The binder covered a largely hydrophobic patch of a bacterial T9SS type A sorting domain-containing protein, formed by neighbouring strands and their loops and bordered by an arginine and lysines. All structures and binding outcomes described here came from prediction, and none was measured.

Target sequence: MPTEYKLEQNYPNPFNPSTIISYQLPKAGNVTLKVFDVLGREVATLVDEFRTAGSYEVEFNPASSIKNPASGIYFYQLKAGEFVETKKMLLLK

The starting design was a 92-residue helical minibinder: MKNYEDEEVIETFEAILSLLKKAGLGEYQEKTPKWFKLLFEDFDKEEKILFIENFIEKVEKLLEEYDIEDKEDLEEILSALDFLYEIVQENR

The predicted pose of the binder on its target:
């Protein structure tokens, strides 16, 4: 059982075509995990639901959410209660 | 540090995003969110340059796909892009 919130660096990174984003929740609550491009535009929502305490993995495949995804830097942000953390990931093609 | 200051780059991003929003080309924040600025400041040099390159490319693609009706605003965007492009060129 996790004792703290954590957003992990995605793996693989760089990635093509997909990557796994892992996070952990010490208590239940509403969770969002969103992806942004370098302009700060939200380009995907990977999680937007209630989650119990635990460890989680979610696959991000840009082609599922983004029209003609470009190589480059993307950001992913976990929000759970007051916990907010953002990390970068690199899509190579 | 003759090439650039992080604040100058971030201000340039904000200016471009504000003008794009004014033209109706998205729901961009008028100011870079706090987390965005903190992440950029923590990037190493190569990551900062890659970020700037990606930013230029994304804006250029928008300008190829959509017209900015206000010619002064378009010229301002293009001038700001030239500033960013020079940073990329001088740091490659």
């Amino acid at each position: 059982m996790p004792t703290e919130y954590k957003l992990e660096q995605n793996y693989p990174n760089p990635f093509n075509p997909s990557t796994i984003i892992s996070y952990q929740l010490p208590k239940a609550g509403n969770v969002t995990l969103k992806v942004f491009d370098v302009l700060g535009r939200e380009v995907a929502t990977l999680v937007d639901e209630f989650r119990t305490a635990g460890s989680y993995e979610v696959e991000f495949n840009p082609a599922s959410s983004i029209k003609n995804p470009a190589s480059g830097i993307y950001f992913y942000q976990l929000k759970a209660g007051e916990f907010v953390e953002t990390k970068k990931m690199l899509l190579l093609k | 540090m003759k090439n650039y200051e992080d604040e100058e780059v971030i201000e340039t991003f904000e200016a471009i995003l504000s003008l794009l929003k004014k033209a109706g080309l998205g729901e961009y924040q008028e100011k870079t969110p706090k987390w965005f600025k903190l992440l950029f400041e923590d990037f190493d040099k190569e990551e900062k340059i890659l970020f700037i390159e990606n930013f230029i490319e994304k804006v250029e693609k928008l300008l190829e796909e959509y017209d900015i009706e206000d010619k002064e605003d378009l010229e301002e965007i293009l001038s700001a892009l030239d500033f960013l492009y020079e940073i990329v060129q001088e740091n490659r």

Its second helix lay against target Phe36, Val38, Phe75 and Thr86, while its third reached across target Val38, Leu39, Ile73 and Lys88. Each round mutated the working design, the best so far, and was compared with it. Mutations refer to the binder and were carried forward only where stated.

The first round introduced Leu50Trp, and the modelled interaction got weaker. Leu50, in the third helix, had rested on target Ile73 and Leu90. The variant could not be placed reliably, though the indole may have been too bulky for this spot.

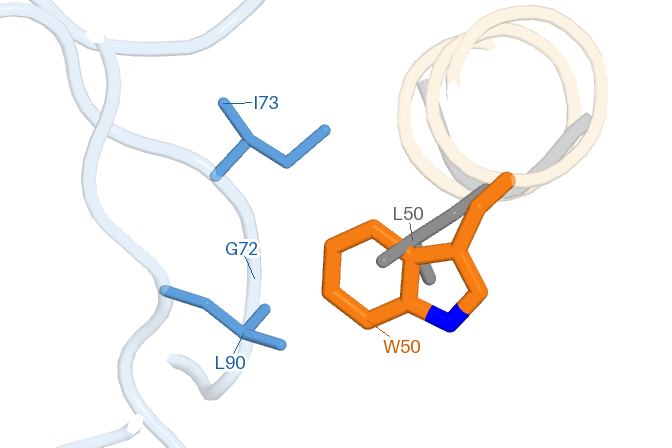
Leu50Trp beside target Gly72, Ile73 and Leu90, with the old side chain gray, the new one orange and target residues blue. In every panel, a dashed line is a polar contact in that particular model; the text goes by what most predictions agree on, which may be fewer bonds.

Phe36Met/Asn54Gln came out ahead in the prediction and became the working design. In the second helix, Met36 kept the phenylalanine's contact with target Val38 and also reached Phe75. In the third, the longer Gln54 preserved a hydrogen bond to the target backbone at Ile73 and added one at Ser71. Either mutation could have supplied the gain.

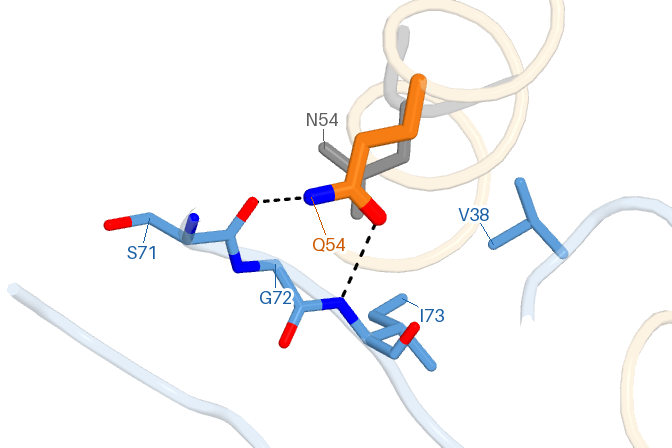
Asn54Gln with target Val38, Ser71, Gly72 and Ile73.

Met36Val/Glu47Ile was predicted to bind far more weakly, and its position on the target was uncertain. The pair shortened the side chain touching target Val38 and Phe75 and removed the acid that formed a salt bridge from the third helix to target Lys88. Their effects could not be separated.

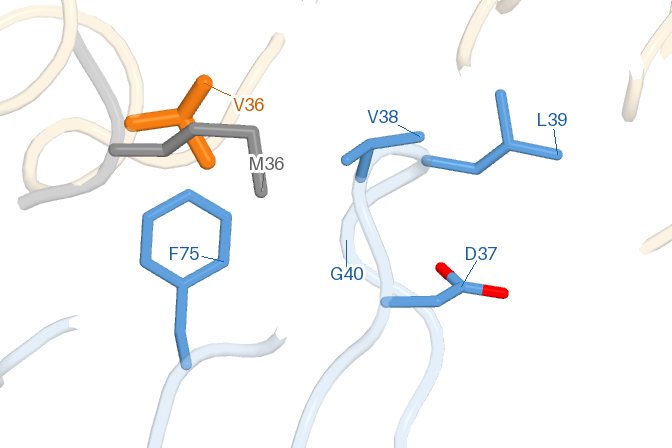
Met36Val with target Asp37, Val38, Leu39, Gly40 and Phe75.

With Met36Gln/Gln54Ile, the prediction fell far behind and offered no dependable pose. A polar amide replaced methionine at a hydrophobic site, while isoleucine lacked the amide that had bonded to the target backbone. Both were plausible liabilities.

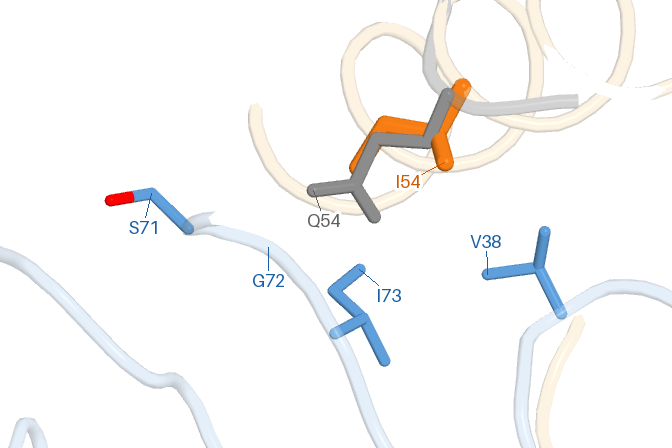
Gln54Ile with target Val38, Ser71, Gly72 and Ile73.

Tyr28Leu strengthened the modelled interaction and was kept. In the working design, this loop tyrosine had packed against target Leu39 and Arg41 and hydrogen-bonded to the arginine. Leucine retained the packing without the bond, which suggested that the bond was dispensable, although the contacts did not explain the improvement.

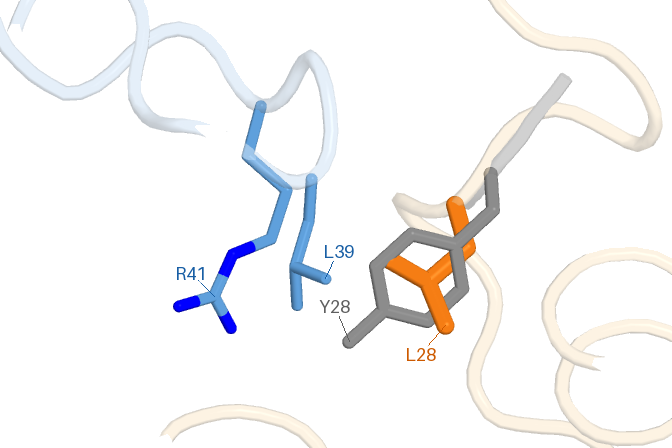
Tyr28Leu with target Leu39 and Arg41.

The next round combined Trp35Phe/Gln54Arg, and predicted binding was much weaker. Trp35, in the second helix, had spanned target Phe36, Phe75 and Thr86. A smaller ring may have covered them less well, or arginine may have fitted poorly in the glutamine's place; no trustworthy arrangement emerged to show which.

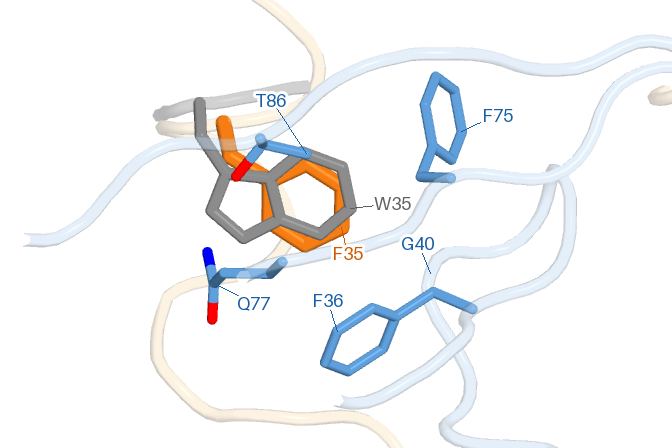
Trp35Phe with target Phe36, Gly40, Phe75, Gln77 and Thr86.

Met36Val/Gln54Met came out well behind in the prediction. Met36 had by now touched target Val38, Gly40 and Phe75, whereas the short valine made no lasting contact. Met54 lay against target Val38, Gly72 and Ile73 but could not reproduce the glutamine's hydrogen bonds, so both sites gave something up.

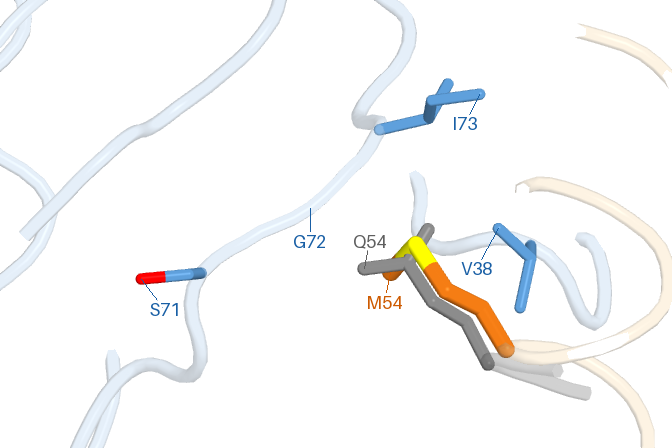
Gln54Met with target Val38, Ser71, Gly72 and Ile73.

For Leu39Arg/Gln54Lys, the modelled interaction weakened sharply, leaving the binder's placement unresolved. Binder Leu39, in the second helix, had packed on target Phe75 and Thr86, and Gln54 on Val38 and Gly72. Burying a positive charge at either site would probably have been costly.

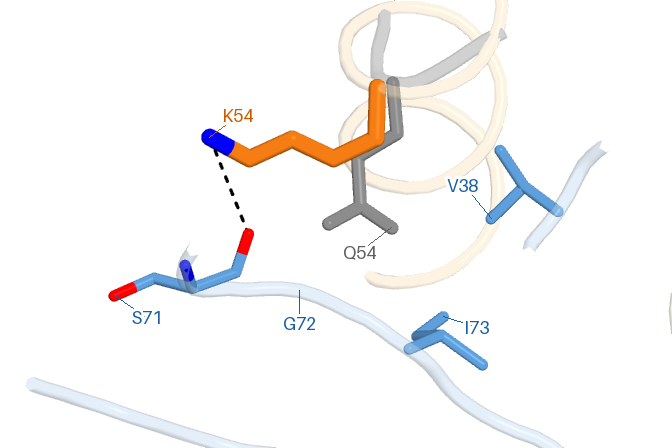
Gln54Lys with target Val38, Ser71, Gly72 and Ile73.

Phe43Leu/Glu47Arg was also predicted to bind much more weakly. In the loop between the second and third helices, Leu43 stayed on target Lys88 but met Ile73 instead of Phe75. Arg47 lost the salt bridge to Lys88 and only grazed Ile73 and Leu90. Binder Asp42 paired with the lysine instead, evidently without making up for the losses.

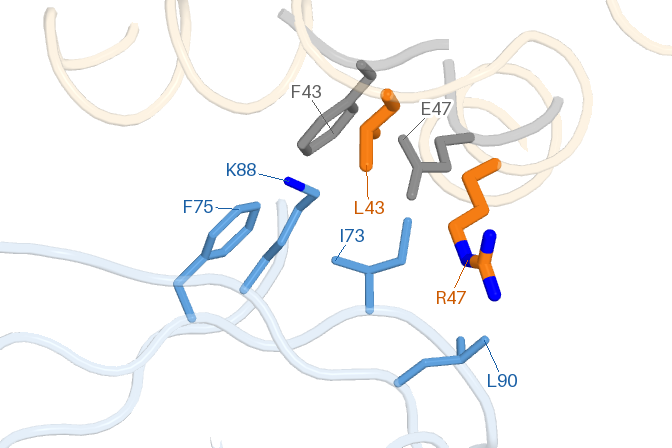
Phe43Leu/Glu47Arg with target Ile73, Phe75, Lys88 and Leu90.

Trp35Ser/Glu47Tyr put the design far behind in the prediction, with no settled binding mode. Serine offered little to replace the indole on target Phe36 and Phe75, and neutral tyrosine could not form a salt bridge with Lys88. Either loss might have been responsible.

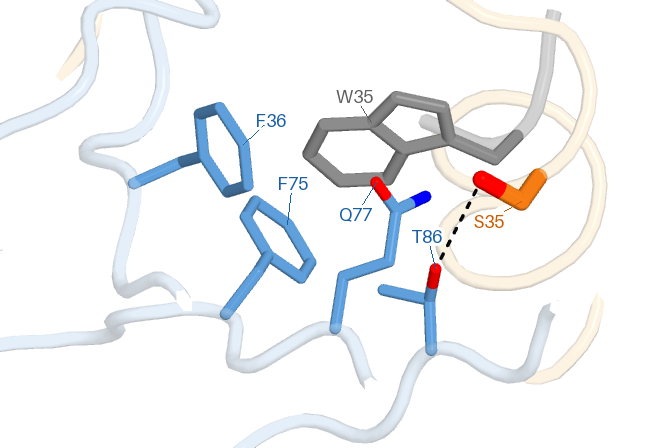
Trp35Ser with target Phe36, Phe75, Gln77 and Thr86.

Gln54Glu alone was predicted to bind more weakly. Glutamate still packed on target Val38 and Gly72 and held a hydrogen bond to the Ile73 backbone, but the bond to Ser71 disappeared. With shape nearly unchanged, the likely causes were a partly buried charge and the loss of a hydrogen-bond donor.

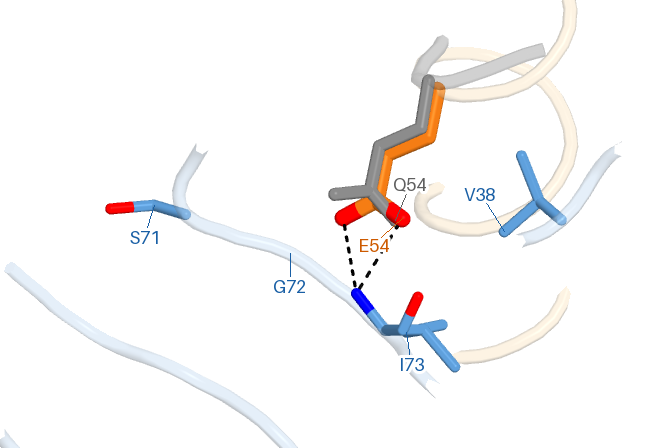
Gln54Glu with target Val38, Ser71, Gly72 and Ile73.

When Leu39Arg was made by itself, the modelled interaction got much weaker. Arginine exchanged the leucine's packing on target Phe75 and Thr86 for a hydrogen bond to the Thr86 backbone, and binder Phe55 lost touch with target Val38. The polar bond appeared to be a poor substitute for hydrophobic cover, and this mutation could have accounted for the earlier decline with Leu39Arg/Gln54Lys.

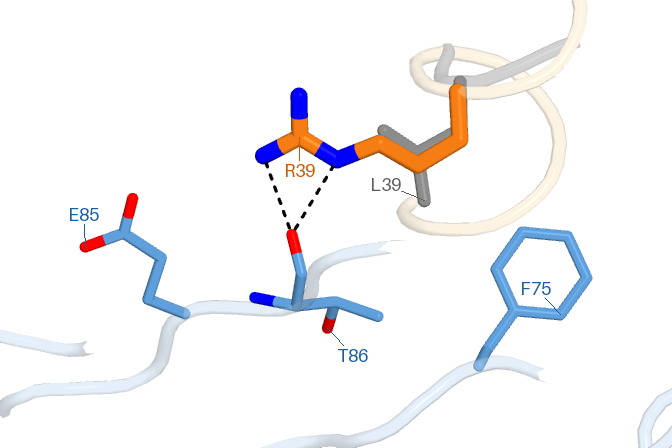
Leu39Arg with target Phe75, Glu85 and Thr86.

Phe51Leu came out behind in the prediction. Both side chains reached from the third helix to target Val38 and Phe75, so the contacts gave no clear explanation. The larger aromatic ring may have filled the space more completely.

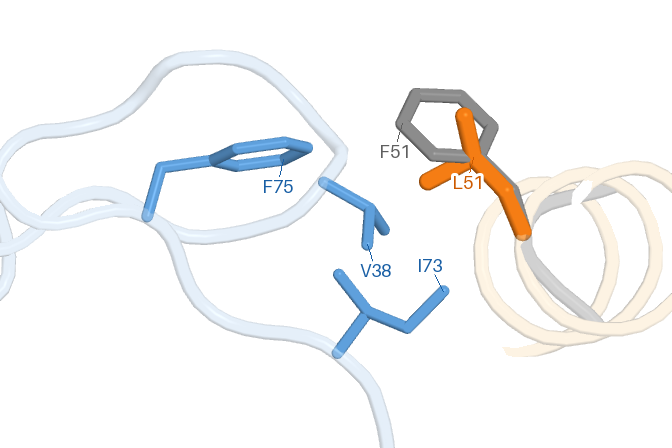
Phe51Leu with target Val38, Ile73 and Phe75.

At the same position, Phe51Lys greatly weakened predicted binding, and no credible pose was found. A charged amine would have been hard to accommodate against target Val38 and Phe75, consistent with the smaller penalty for nonpolar leucine.

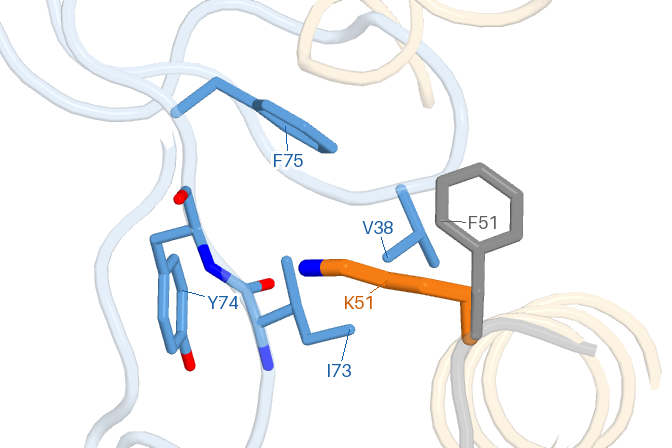
Phe51Lys laid onto the earlier design's pose, with target Val38, Ile73, Tyr74 and Phe75.

The prediction placed Met36Trp far behind. Where methionine had packed on target Val38, Gly40 and Phe75, tryptophan merely brushed Val38, Leu39 and Gly40. Reaching Phe75 seemed to call for a slender, flexible chain, since neither phenylalanine nor valine had managed it.

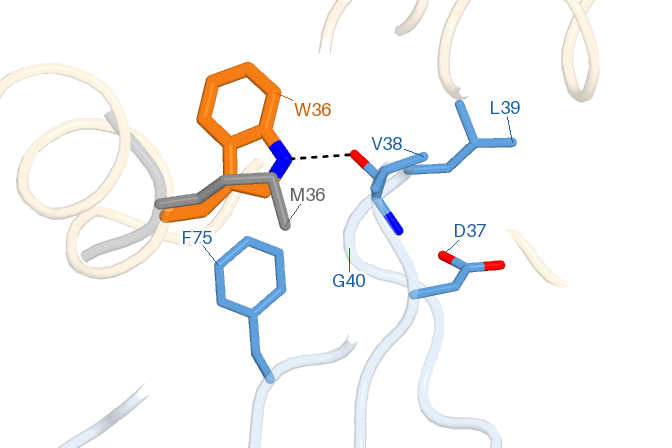
Met36Trp with target Asp37, Val38, Leu39, Gly40 and Phe75.

Leu28Phe/Leu39Ala was predicted to bind far more weakly. Phe28 kept the contacts with target Leu39 and Arg41, but binder Ala39 left Thr86 and scarcely reached Phe75. Binder Gln54 also lost its bond to target Ser71. The truncation was the likelier cause, although it was not tested alone.

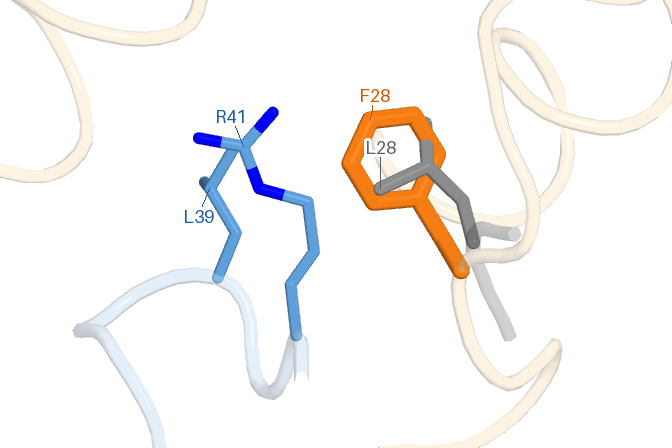
Leu28Phe with target Leu39 and Arg41.

With Leu39Met/Arg92Gln, the modelled interaction got stronger, and both mutations were retained. Met39 kept the packing on target Phe75 and Thr86 and extended it to Lys87, while binder Pro33 met target Gly40. The C-terminal residue made no stable contact before or after, which pointed to methionine without isolating it. Gln54 lost its backbone hydrogen bonds, so these were apparently not essential.

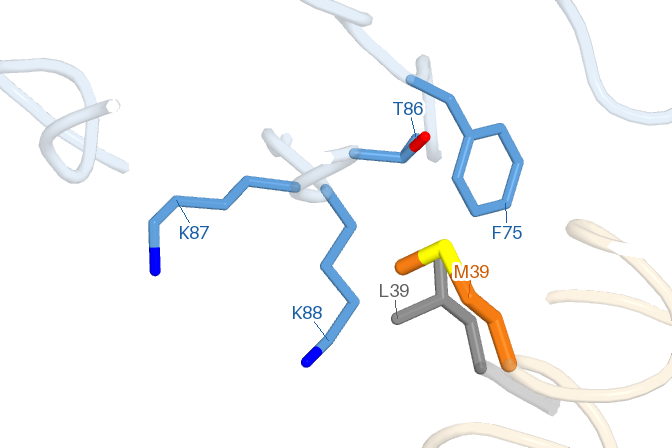
Leu39Met with target Phe75, Thr86, Lys87 and Lys88.

This design, carrying Tyr28Leu/Phe36Met/Leu39Met/Asn54Gln/Arg92Gln, was the best overall. It had a confidently modelled interface and was predicted to bind far more tightly than the starting design.

Final sequence: MKNYEDEEVIETFEAILSLLKKAGLGELQEKTPKWMKLMFEDFDKEEKILFIEQFIEKVEKLLEEYDIEDKEDLEEILSALDFLYEIVQENQ

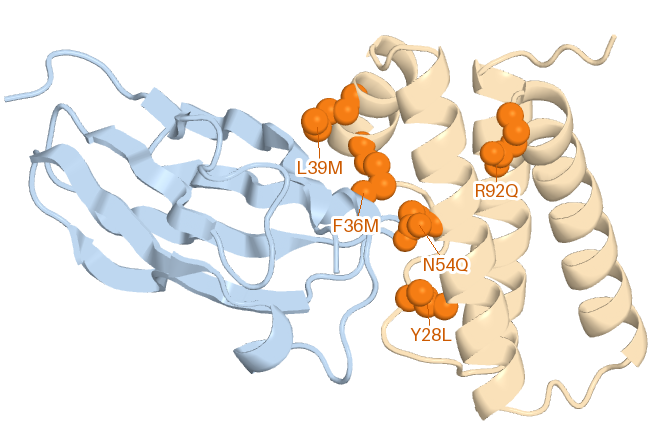
The final complex, with the target pale blue, the binder pale orange and side chains that differ from the start as orange spheres.

Taken together, the predictions favored close hydrophobic cover of target Val38 and Phe75. On the binder, this meant an aromatic ring at position 51 and long, flexible, nonpolar side chains at 36 and 39, with methionine at both in the best design. Leucine was preferred to tyrosine at 28 and to tryptophan at 50, and neutral glutamine to glutamate at 54. Trp35, Phe43 and the Glu47 salt bridge to target Lys88 also seemed worth preserving, although they were only ever changed in pairs. The predictions argued against charge at binder positions 39, 51 and 54, against tryptophan at 36 and 50, and, less directly, against side chains at 35, 36 and 39 too short to reach target Phe75.